# Side-chain replacements in a minibinder against a Cesiribacter STAS/SEC14 domain protein

The starting design was an 83-residue minibinder set against a STAS/SEC14 domain-containing protein from Cesiribacter.

Target sequence: MKIEVKNKLGQTYYTGFMNTARGWYEGEWNGYVNSDEVIEAVKIVMANTDQSTFTKSLNDSSKGEGSWDEANDWLGQNWIPYAVAGGLQKFAFVVSPDIFSAMSSEDLQTKIPGTGFEMRTFQHRSEAEAWLSA

Starting binder sequence: RNLPGLSKTIRKFLKRLKRVRRKVARKAKSKEQEREVDKRMSAIAEAIVERLAAAEENGESFDGIDEVMKRILEEMLKFLERN

Binder Leu3, in the opening loop, and Leu14, Leu17 and Ala45, in the first two helices, covered a hydrophobic target patch of Ile99, Phe100 and Met103. Basic residues on helix 1 paired with target Asp69, Glu70 and Glu106, while helix 2 reached target Tyr32 and Asp98.

All structures and binding outcomes here were computed, not measured. Replacements were made in the binder, and each variant was compared with the reference, the best design up to that point.

## Serine 42 to alanine, glutamate 46 to glutamine

Predicted binding for this pair showed a loss relative to the reference. On helix 2, Ala42 lacked the hydroxyl that had hydrogen-bonded to target Asp98, and Gln46 no longer rested steadily on target Ile99. Either loss could have mattered.

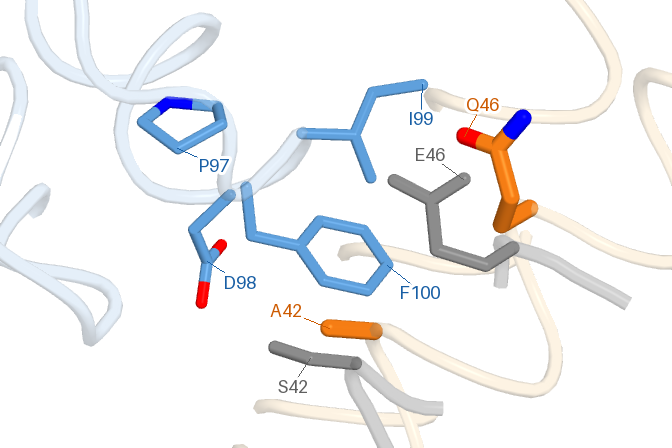
Serine 42 to alanine and glutamate 46 to glutamine near target Asp98 and Ile99, with old side chains gray, new ones orange and target residues blue. Here and below, any dashes link polar atoms that lie close in one sampled model; the text goes by what most predictions agree on, which may be fewer bonds.

## Leucine 14 to phenylalanine, glutamate 46 to tryptophan

Modelled affinity after these replacements was sharply reduced. Phe14 kept the leucine's contacts with target Ile99 and Met103, and Trp46 added a hydrogen bond to the target Pro97 backbone. However, binder Leu3 lost target Met103 and binder Lys18 lost target Phe100, suggesting that the rings disturbed nearby packing.

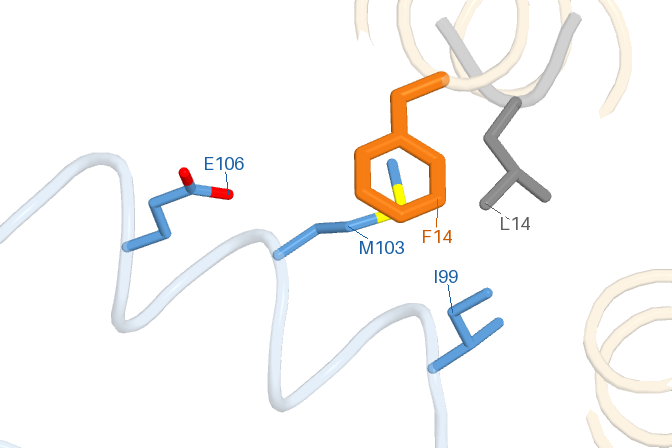
Leucine 14 to phenylalanine beside target Ile99 and Met103.

## Aspartate 38 to isoleucine, alanine 45 to tryptophan

The predicted interface for this variant was far worse than the reference's, and no reliable pose emerged. Isoleucine could not supply the aspartate's hydrogen bond to target Tyr32, and tryptophan may have been too large where alanine had met target Ile99 and Phe100.

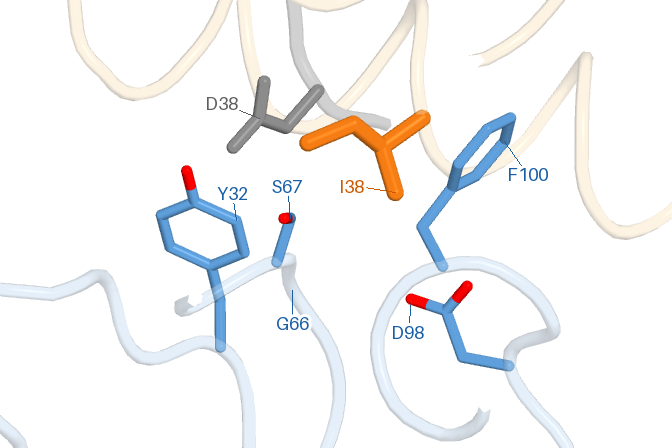
Aspartate 38 to isoleucine near target Tyr32 and Asp98.

## Leucine 17 to aspartate, arginine 35 to asparagine

These replacements were predicted to strongly disfavor complex formation, leaving the binder's placement uncertain. Leu17 had packed against target Phe100, and Arg35 against target Tyr32. Short polar side chains suit aromatic faces poorly, and burying the aspartate's charge may have been especially costly.

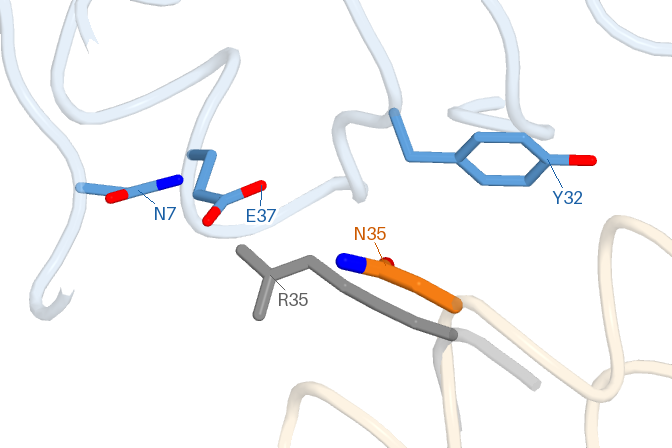
Arginine 35 to asparagine near target Tyr32.

## Lysine 18 to tyrosine, arginine 22 to lysine

This helix 1 pair was flagged as probably looser than the reference. Tyr18 kept the packing on target Phe100 and Met103 but traded a salt bridge with Asp69 for hydrogen bonds to Ser67 and Asp69. Lys22 bridged only target Asp69, whereas arginine had also reached Glu70. Weaker charge pairing was a possible cause.

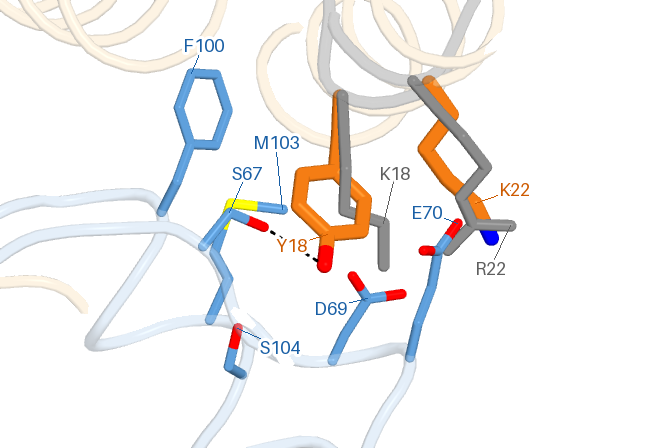
Lysine 18 to tyrosine and arginine 22 to lysine near target Ser67, Asp69 and Glu70.

## Alanine 45 to proline, glutamate 46 to methionine

Computed binding showed a large loss for this variant, with no dependable pose. Both original residues had touched target Ile99. Proline lacks the backbone NH that a helix needs and may have distorted helix 2, though methionine's share was not separated.

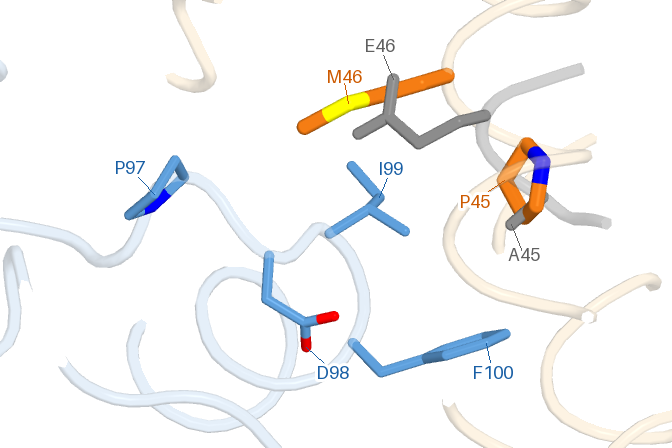
Alanine 45 to proline and glutamate 46 to methionine near target Ile99 and Phe100.

## Arginine 35 to isoleucine

Predicted affinity after this replacement improved, and the variant became the reference. Like arginine, isoleucine lay against target Tyr32, where a compact hydrocarbon plausibly suited the ring better. Binder Lys31 gained contact with target Asn7, although binder Asp38 lost its hydrogen bond to Tyr32.

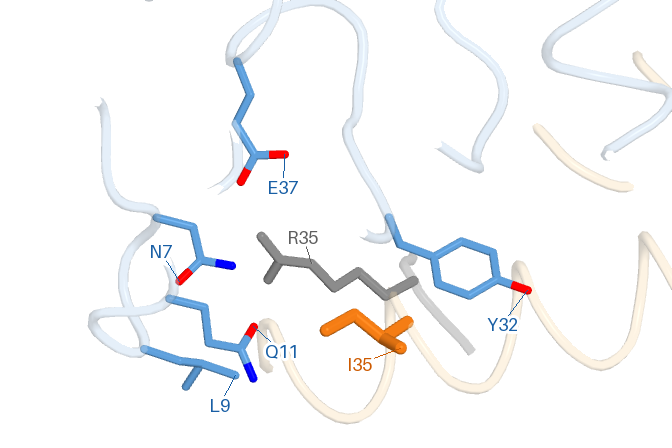
Arginine 35 to isoleucine beside target Tyr32 and Leu9.

## Glutamate 32 to arginine

The modelled interface was likely equal to the reference's, so the replacement was not kept. On helix 2, glutamate had packed against target Leu9, which arginine only grazed. Neither that contact nor the charge seemed important.

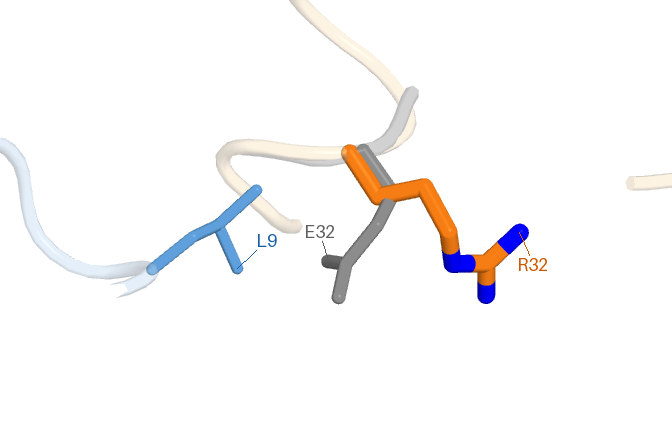
Glutamate 32 to arginine beside target Leu9.

## Serine 42 to proline, alanine 45 to tyrosine

This pair was predicted to strongly disfavor complex formation. Tyr45 touched target Ile99 as well as Phe100, but Pro42 gave up the hydrogen bond to target Asp98. Helix strain from proline or crowding from tyrosine could have outweighed the added packing.

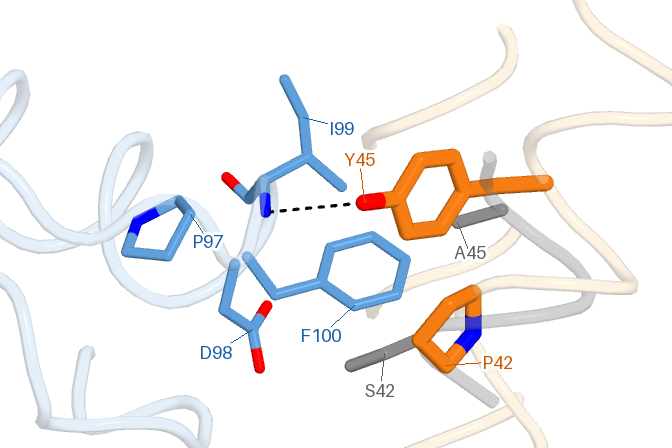
Serine 42 to proline and alanine 45 to tyrosine near target Asp98, Ile99 and Phe100.

## Asparagine 2 to glutamine, methionine 41 to phenylalanine

This variant was probably indistinguishable from the reference in predicted binding and was set aside. The longer Gln2 settled against target Gln123, while Phe41, like methionine, only brushed target Phe100. Binder Lys18 and Arg21 lost packing on target Met103 and Phe100, respectively, perhaps cancelling any gain.

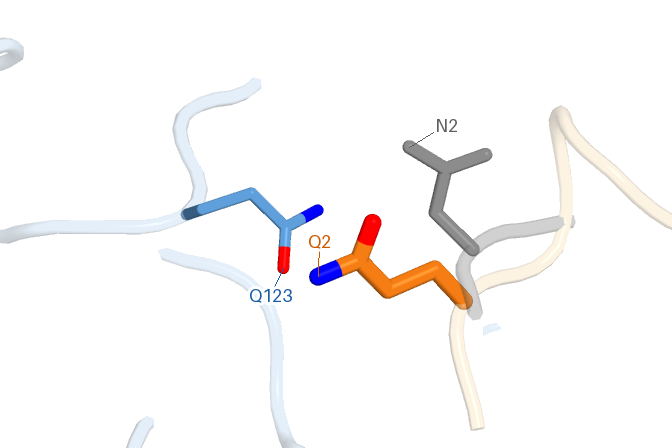
Asparagine 2 to glutamine beside target Gln123.

## Lysine 31 to tyrosine, lysine 39 to arginine

Predicted binding showed a gain over the reference, and both replacements were carried forward. Lys31 had touched target Asn7 and Leu9 and formed a salt bridge with Glu37. Tyrosine spread across target Asn7, Lys8, Leu9 and Tyr32 and hydrogen-bonded to Asn7 and Glu37, using both ring and hydroxyl. Position 39 exchanged packing on target Tyr32 for a salt bridge with Glu65. Either replacement could have supplied the gain.

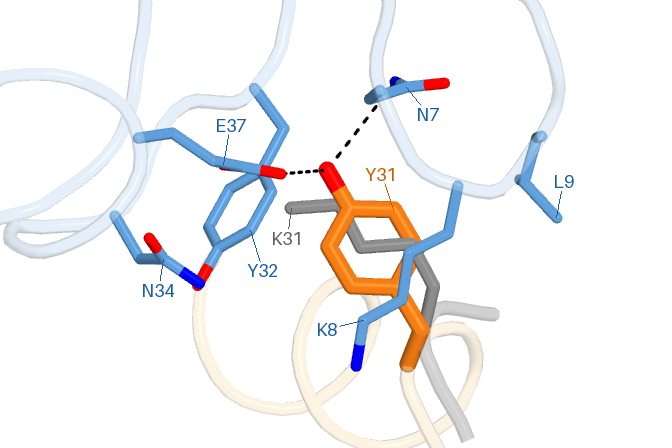
Lysine 31 to tyrosine among target Asn7, Lys8, Leu9, Tyr32 and Glu37.

## Leucine 14 to valine, serine 42 to histidine

Expected affinity after these replacements was reduced. Val14 retained target Ile99 and Met103 and added Phe100, but His42 touched target Asp98 without serine's hydrogen bond. Salt bridges from binder Arg26 to target Glu70 and binder Arg39 to target Glu65 also disappeared, so polar losses may have dominated.

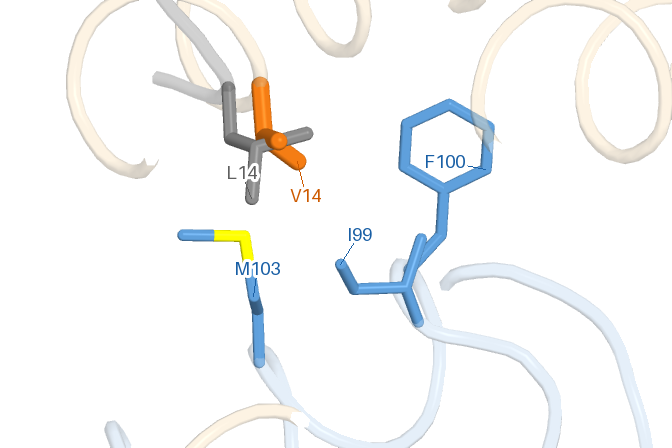
Leucine 14 to valine beside target Ile99, Phe100 and Met103.

## Arginine 21 to lysine

The computed interface was likely on a par with the reference's, and arginine stayed. Lysine lost target Ser67 but still lay against Phe100, suggesting that either long side chain could cover the ring.

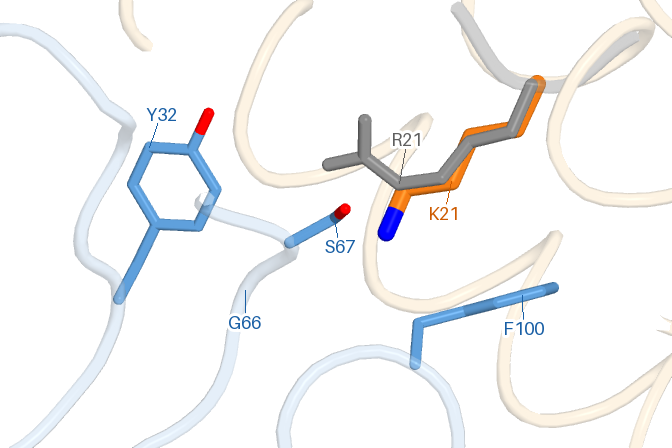
Arginine 21 to lysine near target Ser67 and Phe100.

## Arginine 22 to serine

This replacement likely left predicted complex formation unaffected and was not adopted. Serine gave up the salt bridges to target Asp69 and Glu70. They appeared dispensable, at least while binder Lys18 remained, perhaps because water competes well for exposed charges.

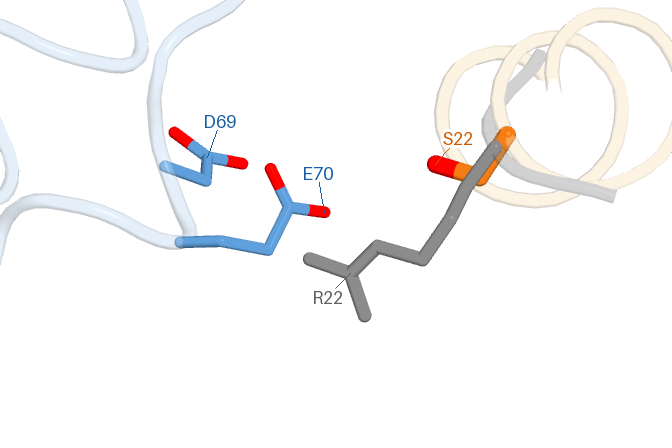
Arginine 22 to serine near target Asp69 and Glu70.

## Arginine 11 to asparagine

This variant was flagged as probably no tighter or looser than the reference, which stood. Asparagine lost the salt bridge from helix 1 to target Glu106 and found no steady partner, so that pairing seemed to add little.

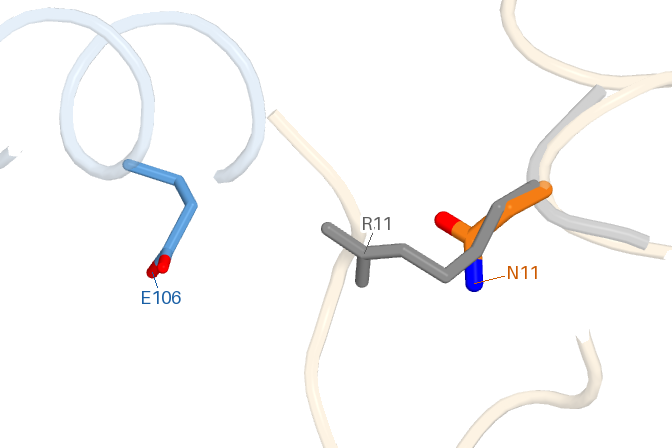
Arginine 11 to asparagine near target Glu106.

## Leucine 17 to tyrosine, glutamate 32 to methionine

Modelled binding for this pair fell below the reference. Tyr17 packed against target Phe100 as leucine had, and Met32 firmed up a marginal contact with target Leu9. These contacts did not explain the loss.

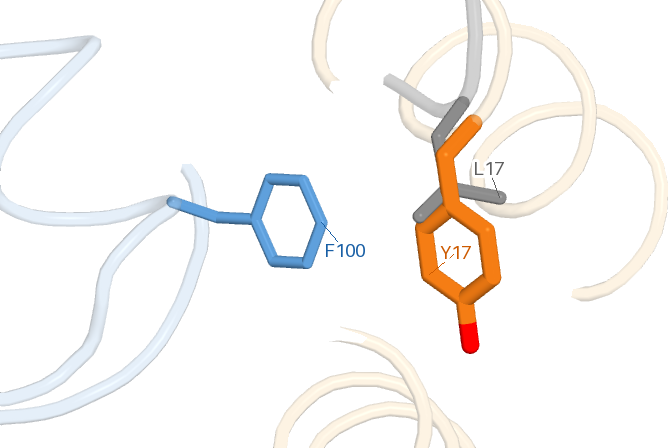
Leucine 17 to tyrosine beside target Phe100.

## Proline 4 to serine, aspartate 38 to histidine

Predicted affinity after these replacements improved, and both were kept. Asp38 had touched target Tyr32 while sitting near the like charges of Glu65 and Asp98. Histidine removed that repulsion, hydrogen-bonded to target Asp98 and the Gly66 backbone, and packed against Tyr32, Ser67 and Phe100. Position 4 had no steady contact before or after, but nearby binder Arg1 gained hydrogen bonds to target Ser96 and Gln123, so a loop adjustment may also have helped.

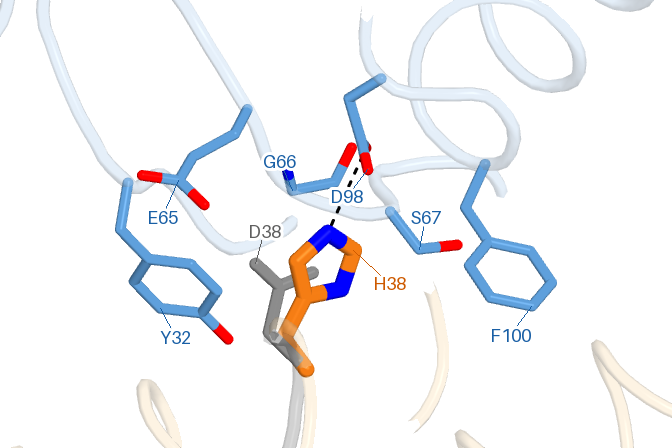
Aspartate 38 to histidine among target Tyr32, Glu65, Gly66, Asp98 and Phe100.

## The final design and what the target favors

That variant was the best overall, with a confidently modelled interface and far better predicted binding than the start. It carried Ser4, Tyr31, Ile35, His38 and Arg39.

Final binder sequence: RNLSGLSKTIRKFLKRLKRVRRKVARKAKSYEQEIEVHRRMSAIAEAIVERLAAAEENGESFDGIDEVMKRILEEMLKFLERN

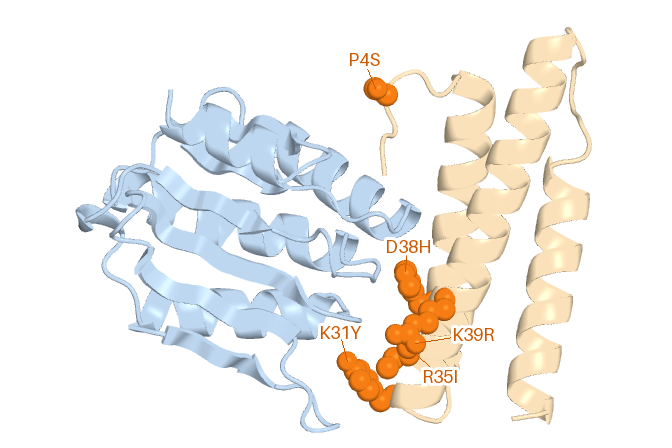
The final complex, with the target pale blue, the binder pale orange and side chains that differ from the start as orange spheres.

The predictions favored aliphatic cover for target Ile99, Phe100 and Met103, from binder leucines 3, 14 and 17 and a small Ala45. Around target Tyr32, they favored a hydrophobic Ile35, the only gain isolated to one replacement, and hydrogen-bonding rings at binder positions 31 and 38. The target's acidic Glu65, Asp69 and Asp98 appeared well served by binder Arg39, Lys18, His38 and Ser42, whereas the salt bridges from binder positions 11 and 22 were individually expendable.

On evidence from paired replacements, the predictions argued against proline within helix 2, large rings at positions 14, 17 and 45, loss of the Ser42 hydroxyl, and acidic side chains facing target Phe100 or Asp98.